The target is the plastocyanin-like domain of chloroplastic plastocyanin B from Populus nigra.

Target sequence: VDVLLGADDGSLAFVPSEFSVPAGEKIVFKNNAGFPHNVLFDEDAVPSGVDVSKISMSEEDLLNAKGETFEVALSDKGEYTFYCSPHQGAGMVGKVIVN

Starting antibody Fv, with VH and VL each numbered sequentially: VH: EVQLVESGGGLVQPGGSLRLSCAASGFTLKKYGINWVRQAPGKGLEWVGEIYTRSKRTTTHYAESVKGRFTISRDDSKNSLYLQMNSLKTEDTAVYYCARDRGNFNFDNFYFNAMDPWGQGTTVTVSS VL: DIVMTQTPLSLSVTPGQPASISCKSSQSVPKGFGKILFNWVLQKPGQSPQRLIYEASKRSSGVPDRFSGSGSGTDFTLKISRVEAEDVGVYYCMQFAFPPTFGQGTKLEIK

The predicted pose of the binder on its target:
Amino acid sequence: VDVLLGADDGSLAFVPSEFSVPAGEKIVFKNNAGFPHNVLFDEDAVPSGVDVSKISMSEEDLLNAKGETFEVALSDKGEYTFYCSPHQGAGMVGKVIVN
Amino acid sequence: EVQLVESGGGLVQPGGSLRLSCAASGFTLKKYGINWVRQAPGKGLEWVGEIYTRSKRTTTHYAESVKGRFTISRDDSKNSLYLQMNSLKTEDTAVYYCARDRGNFNFDNFYFNAMDPWGQGTTVTVSS
Amino acid sequence: DIVMTQTPLSLSVTPGQPASISCKSSQSVPKGFGKILFNWVLQKPGQSPQRLIYEASKRSSGVPDRFSGSGSGTDFTLKISRVEAEDVGVYYCMQFAFPPTFGQGTKLEIK
């Protein structure tokens, strides 16, 4: 599943912002517009027992150029919330349901 | 009346440290994003860093020029935030302002584009 | 970082005459929730900065209607239809997607 970081119209958003994947399927976050961006999972909004540090970029890591990627596979079933740390105040937040 | 008041500025030698305070009144500080912005003598405005709380997690970000040397923190019991400045350089000489972004956001009523109000500023001078 | 470039850097205006300040960004200024993340800020002599215009075109509370902002993408304009003595100061454009950046400032003086 491919997810854009920043919309073509200049909105600070994940595209798509809400989606489902099978457990273990690769999610590719691709830097598109309005960078820099990163991808962190919200420790208060992931399945029980998930260590967000193993599936998140660090706060200090940023994707700075168009086309750079961050890839992750989520094995535990459930609902995950993720966000772009510098743009979370602008509403750059997404959700994935792992089946 | 909504107010931000900075304090703690002064004269310090290069390599030294200083802690600035920003006290808020008329609103609950942790419900807002807060920025530090500085202005060198005779120069324009430069963003220094921000503190923002999402749900139960607090996040800080910094300008590259200060990353690793400056730390923003908040004391909710005093409705205040702080800028700890270490390894100060002469280039850090400036008036330092705190500025409130508007409102905790929820998806229906978000307006993070406020940058209002600004404090009165506190002066930091870094020289030998 | 998005570089904000203001022109002119200095204006000297006869009271009652119009003034116009341009701000160009090095990239399109982003949006959050459909709202452009662009403000104009005024710093009057001896005072701290204060927000003048938000979302590129909306006046802050207490700002007279002789001030108007416009623009989108990379090109933004602040206009003052009739300059008054109280309008003196330095006008900054800014964007605050991340990191926040400011124009160099435009100093407005009365002739």
């Amino acid at each position: 599943v491919d997810v854009l970081l920043g919309a073509d119209d200049g909105s600070l958003a994940f595209v798509p912002s809400e989606f489902s994947v099978p457990a273990g399927e690769k999610i590719v976050f691709k830097n598109n517009a309005g960078f820099p961006h990163n991808v962190l999972f919200d420790e208060d909004a992931v399945p029980s027992g998930v260590d967000v540090s193993k599936i998140s970029m660090s706060e200090e890591d940023l994707l700075n150029a168009k086309g750079e990627t961050f890839e992750v596979a989520l094995s535990d079933k459930g609902e995950y919330t993720f966000y772009c740390s510098p743009h979370q105040g602008a509403g750059m937040v997404g959700k994935v349901i792992v089946n | 009346e909504v107010q931000l008041v900075e304090s703690g500025g002064g004269l310090v030698q290069p390599g030294g440290s200083l802690r600035l305070s920003c006290a808020a009144s008329g609103f609950t500080l942790k419900k807002y994003g807060i920025n530090w912005v500085r202005q060198a003598p005779g120069k324009g405005l430069e963003w220094v860093g921000e503190i923002y709380t999402r749900s139960k997690r607090t996040t800080t970000h910094y300008a590259e020029s200060v990353k690793g040397r400056f730390t923003i923190s908040r004391d909710d019991s005093k409705n205040s935030l702080y800028l700890q400045m270490n390894s100060l350089k002469t280039e850090d000489t400036a008036v330092y302002y705190c500025a409130r972004d508007r409102g905790n956001f929820n998806f229906d009523n978000f307006y993070f584009n406020a940058m209002d109000p600004w404090g009165q500023g506190t002066t930091v001078t870094v020289s030998s | 970082d998005i570089v904000m470039t203001q022109t002119p850097l200095s204006l000297s205006v006869t009271p009652g005459q119009p003034a116009s300040i341009s701000c160009k960004s090095s990239q399109s200024v982003p949006k959050g929730f459909g709202k452009i993340l662009f403000n104009w800020v005024l710093q009057k002599p001896g005072q701290s900065p204060q927000r003048l215009i938000y979302e590129a075109s909306k006046r802050s509370s207490g700002v007279p209607d002789r001030f108007s902002g416009s623009g989108s993408g990379t090109d933004f304009t602040l206009k003052i239809s009739r300059v008054e003595a109280e309008d003196v100061g330095v006008y900054y454009c800014m964007q605050f997607a991340f990191p926040p950046t400011f124009g160099q400032g435009t100093k407005l003086e009365i002739k």

All structures and effects on binding described here are computed, not measured.

The first variant combines VH R57F with VL P30L and ranks worse than the start, which remains the working design. In CDR-H2, the arginine's hydrogen bond to target Y83 gives way to ring packing. In CDR-L1, leucine keeps proline's contact with target L12 and reaches G10 and G34. The added nonpolar contact may not repay the lost polar one.

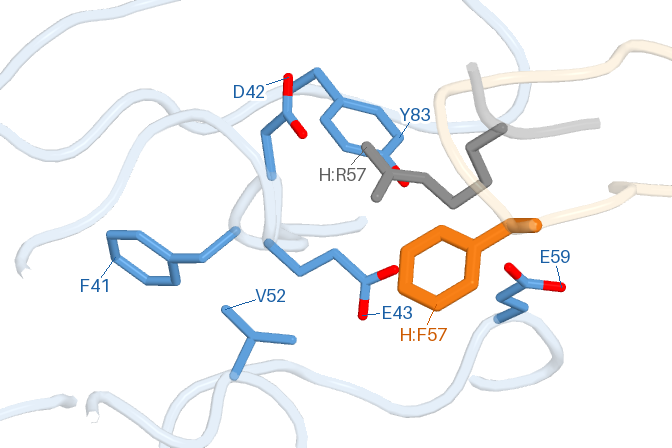
VH R57F near target D42, E43, E59 and Y83, with the old side chain gray, the new one orange and target residues blue. In every panel, a dashed line is a polar contact in that particular model; the text follows the consensus of the predictions, so the two can differ.

With VH F107W and F112T, both in CDR-H3, predicted binding is essentially unchanged, and neither is kept. The phenylalanines only graze target V93 and G89, respectively, and their replacements make no lasting contact, so there is apparently little to lose at this stage.

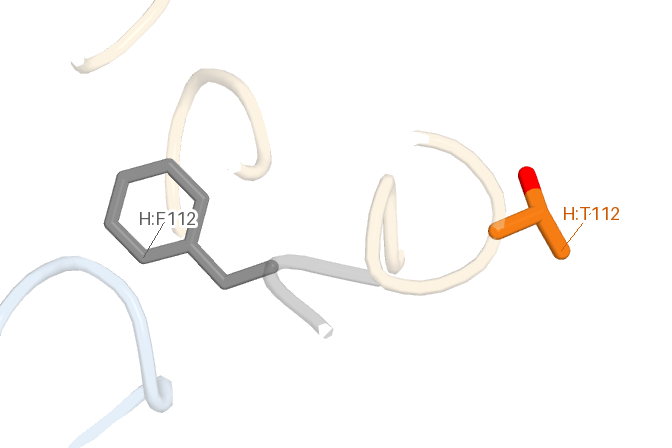
VH F112T, with the old binder laid onto the new pose and no target residue close enough to draw.

VH Y52W together with VL F33R is predicted to improve binding, and this variant becomes the working design. Where tyrosine only brushes target Q88 and G89, the larger indole rests against these helical residues. The arginine gives up phenylalanine's packing on target A90 but stays on G91 and hydrogen-bonds to its backbone. Glycines leave the main chain accessible, which plausibly suits both a flat ring and a hydrogen-bond donor. VH F107 also gains contact with target S17 and E18, and the benefit cannot be assigned to either substitution alone.

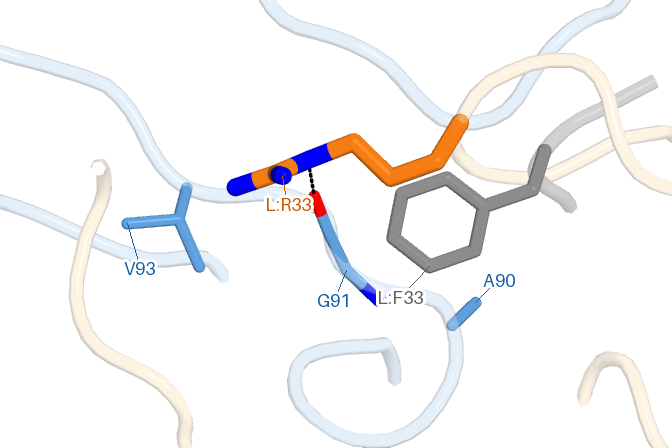
VL F33R beside target A90, G91 and V93.

Adding VH N106T and Y111D leaves the ranking about the same, and the working design stands. Either side chain at VH 106 skims target V93, while neither at VH 111 engages the target. Elsewhere, VH K56 gains a salt bridge to target E43 as VH R57 loses one to target E59, changes that may offset each other.

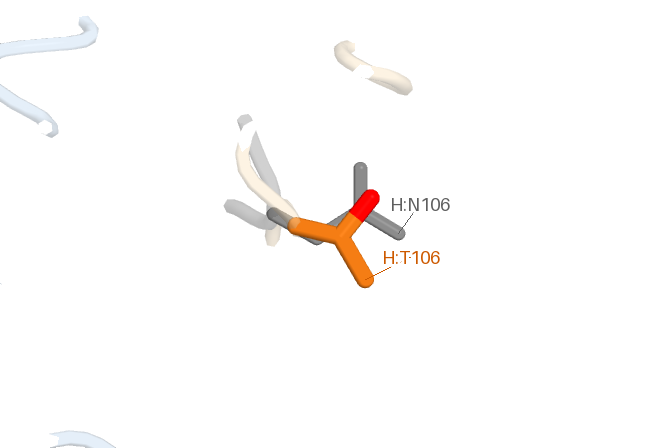
VH N106T, with no target residue within drawing distance.

A variant carrying VH W52Q and S55R is expected to be a much weaker binder and is dropped. Glutamine replaces the packing on target Q88 and G89 with a hydrogen bond to the S85 backbone. Serine, which fits against target E43 and D44 and hydrogen-bonds to D44, becomes an arginine paired with target D42. The pose shifts, suggesting that complementary charge does not make up for a disturbed fit.

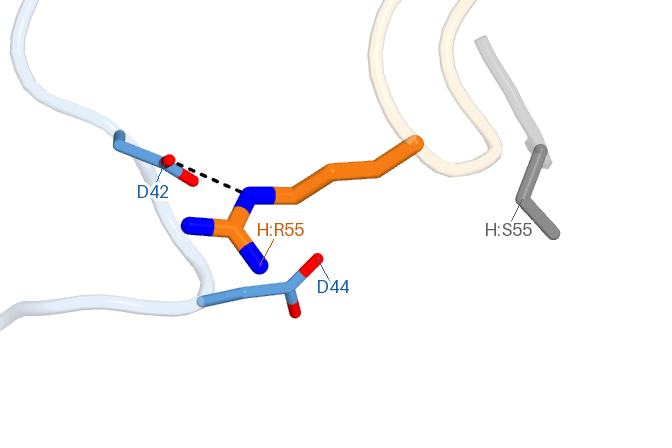
VH S55R near target D42 and D44, with the old binder laid onto the new pose.

The pair VL G32L and A97I ranks far worse and is also discarded. The glycine lies at the edge of target L12 and A90, and the alanine lightly meets target L12, F35, P86 and H87. Larger branched side chains may not fit there, but the complex cannot be modelled reliably, so crowding remains a conjecture.

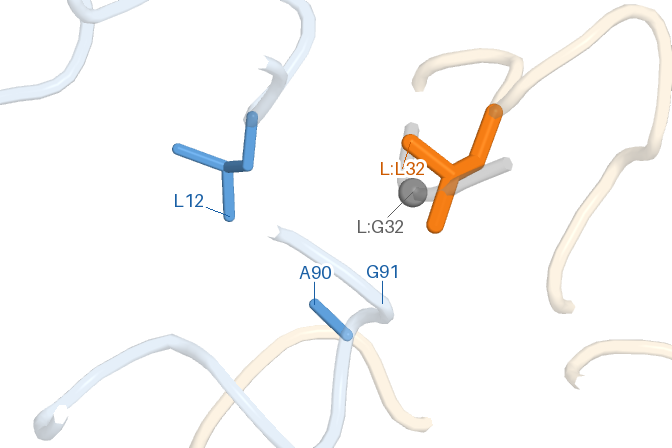
VL G32L with target L12, A90 and G91.

When VH W52I is combined with VH D108G, predicted binding is reduced, and neither carries forward. Isoleucine holds target Q88 but no longer covers G89 as the indole does. Glycine removes a CDR-H3 salt bridge to target K95 and may loosen the loop. Either loss could account for the result.

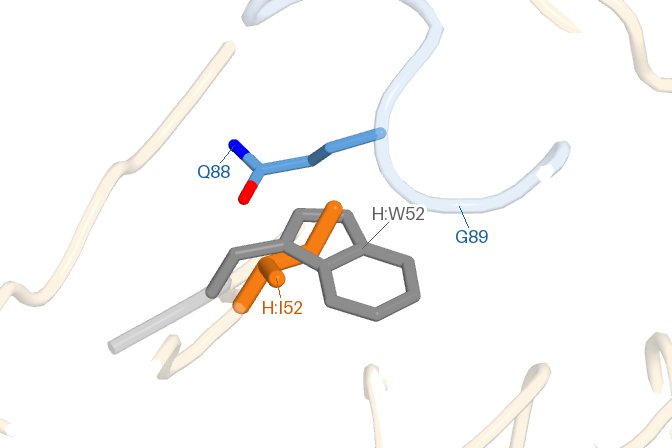
VH W52I beside target Q88 and G89.

VH F105Y and D116P are together predicted to impair binding, so the working design stays. The hydroxyl-bearing ring moves from target Q88 to G89 and G91. VH 116 has no steady target contact before or after, although proline could reshape CDR-H3. Consistent with that, VH D108 now approaches the like-charged target E79.

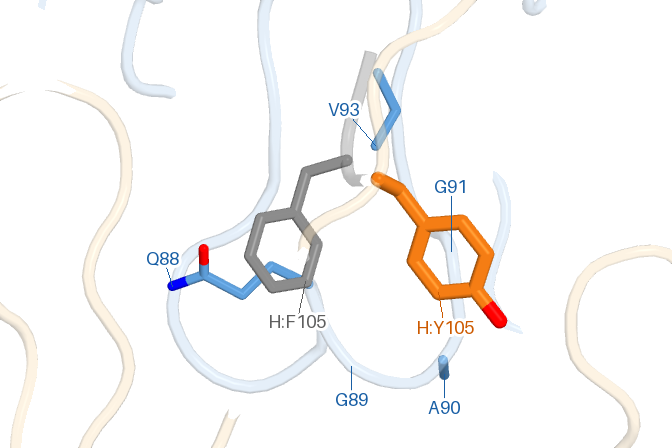
VH F105Y among target Q88, G89, A90, G91 and V93.

VH N106T returns alongside VL F96L, and the variant ranks slightly better, becoming the working design. Threonine skims target V93 just as asparagine does, and neither residue at VL 96, in CDR-L3, engages the target. The contacts do not explain this small gain.

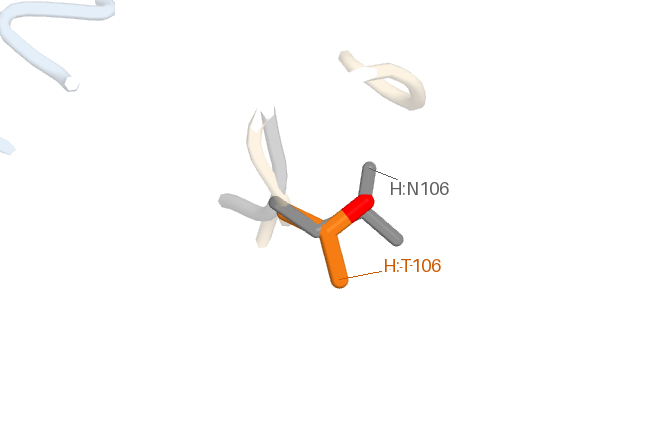
VH N106T, with no target residue near enough to show.

Substituting VH K56E and VL A97S leaves predicted binding about level, and neither is adopted. In this working design the lysine only grazes target E43, as does the glutamate, which may be why charge reversal is tolerated beside an acidic patch. Serine exchanges alanine's packing on target F35 for a glancing contact with L12.

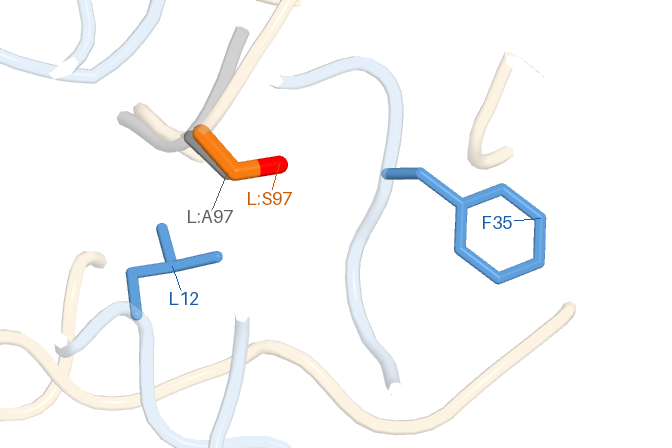
VL A97S near target L12 and F35.

The variant with VH F105L and F110L is expected to be a slightly weaker binder and is set aside. At VH 105, leucine meets target G91 instead of Q88 and V93. At VH 110, it loses the ring's packing along target G89, A90 and G91. Both replacements tried at VH 105 leave target Q88, hinting that this contact matters, though neither is tested alone.

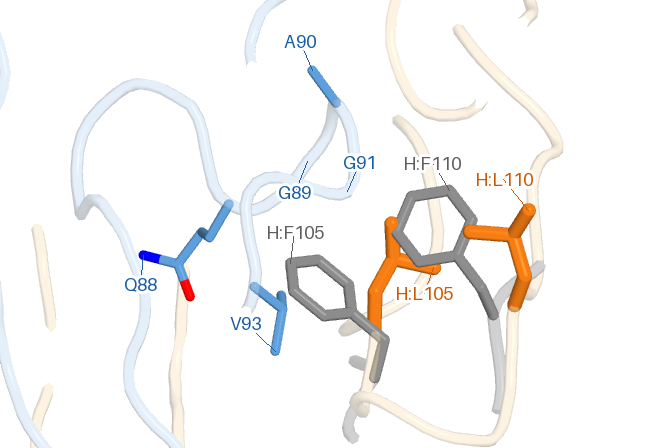
VH F105L and F110L with target Q88, G89, A90, G91 and V93.

With VH T106Y and VL K31L, predicted binding is greatly reduced, and the pair is rejected. Tyrosine loses threonine's faint contact with target V93. Leucine retains the main-chain hydrogen bond to target L12 and adds another to G10, against which it also packs. However, the pose shifts, parting VH T59 from target E59 and VH R57 from target L40. The local gain in CDR-L1 seems to be outweighed by this wider rearrangement.

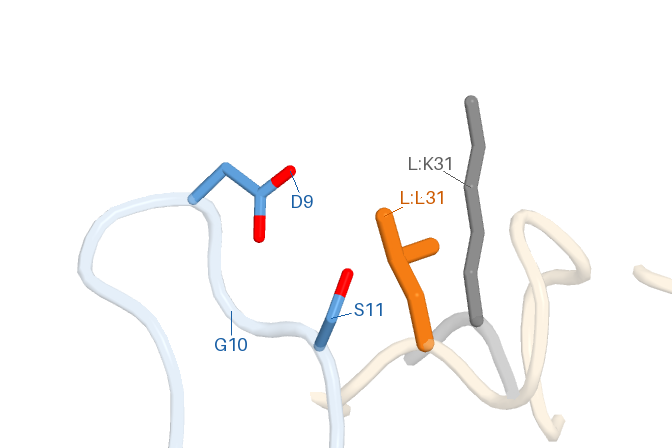
VL K31L beside target D9, G10 and S11.

The combination of VH R102H and F107D ranks worse and is not kept. Histidine stays against target G89 but lacks arginine's hydrogen bond to its backbone. VH F107, marginal in the starting design, by now lies across target S17, E18, V93, G94 and K95, and aspartate abandons that surface. A short, charged side chain is probably a poor substitute for the broad ring, though the lost hydrogen bond may also contribute.

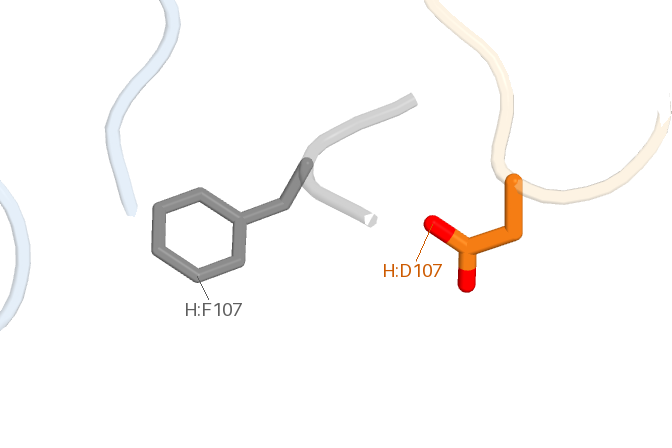
VH F107D, with the old binder laid onto the new pose and no target residue in drawing range.

Pairing VH W52I with VH F107N is predicted to impair binding, leaving the working design in place. Isoleucine again holds target Q88 without G89, and asparagine keeps none of the ring's contacts. VH R102 and VL R33 also lose their hydrogen bonds to the target backbone. Since neutral asparagine disengages just as aspartate does, charge alone is unlikely to explain the loss of contact at VH 107.

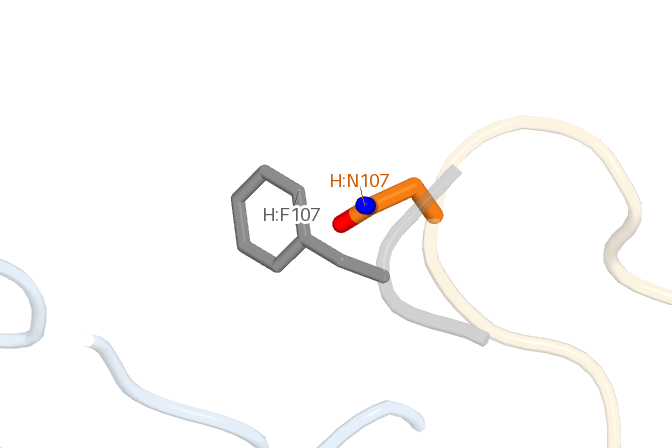
VH F107N, with the old binder overlaid on the new pose and no target residue close enough to draw.

With VH R54V and F110M, predicted binding is slightly improved, and both are kept. Valine gives up the salt bridge to target D42 but packs against D42 and Y83, while neighboring VH S55 gains a hydrogen bond to that aspartate. Methionine loses the ring's contacts with target G89 through G91, and VH F107 leaves target S17 and E18. In return, VH T59 settles against target S85, and VL F98 against target P36. Exposed salt bridges pay a desolvation cost, so compact packing with a nearby hydrogen bond may serve as well, although the two substitutions are not separated.

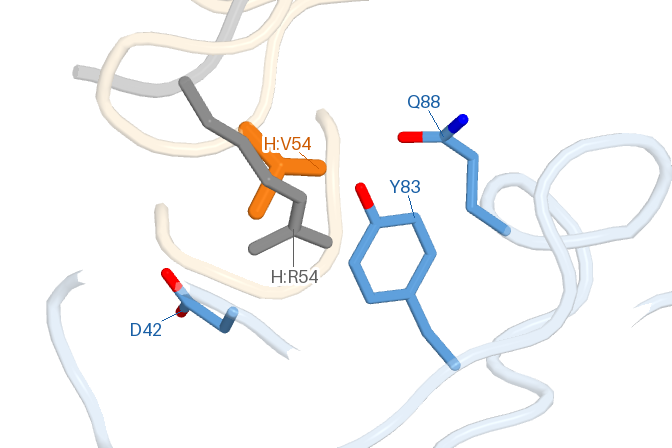
VH R54V beside target D42, Y83 and Q88.

This last variant is the best overall and ranks far better than the start, with a confidently modelled interface. It carries VH Y52W, R54V, N106T and F110M, plus VL F33R and F96L.

Final design: VH: EVQLVESGGGLVQPGGSLRLSCAASGFTLKKYGINWVRQAPGKGLEWVGEIWTVSKRTTTHYAESVKGRFTISRDDSKNSLYLQMNSLKTEDTAVYYCARDRGNFTFDNMYFNAMDPWGQGTTVTVSS VL: DIVMTQTPLSLSVTPGQPASISCKSSQSVPKGRGKILFNWVLQKPGQSPQRLIYEASKRSSGVPDRFSGSGSGTDFTLKISRVEAEDVGVYYCMQLAFPPTFGQGTKLEIK

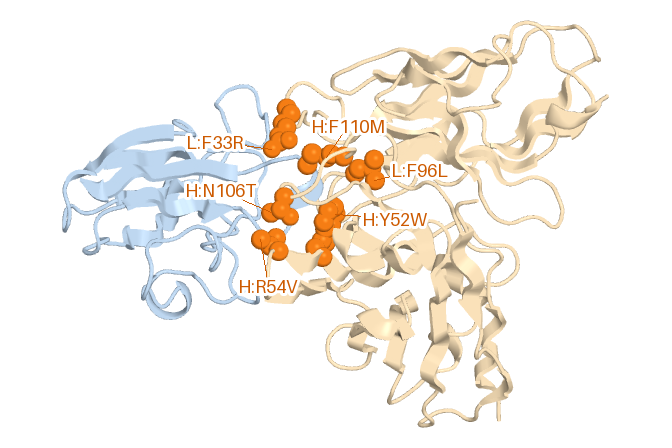
The whole final complex, with the target pale blue, the binder pale orange and side chains that differ from the start as orange spheres.

The predictions favor a binder that covers the target's Q88 to V93 stretch with broad rings and long side chains: VH W52 on Q88 and G89, VH F105 on Q88, V93 and nearby Y83, VH R102 on G89, and VL R33 on G91. At the target's acidic D42 to D44 loop, fit appears to count for more than positive charge, with compact VH V54 for packing and small VH S55 for hydrogen bonds. VH T59 and framework VH H61 supply polar side chains around target S85, while VL F98 lays a ring against target P36, P86 and H87. VL P30 and the backbone of VL K31 hold target L12.

The predictions disfavor glutamine or isoleucine at VH 52, small polar residues at VH 107, and replacement of VH F105 or R102. They also argue against much bulkier side chains at VH 55, VH 106, VL 32 and VL 97. Each of these cautions rests on paired substitutions, so none is established for a single position.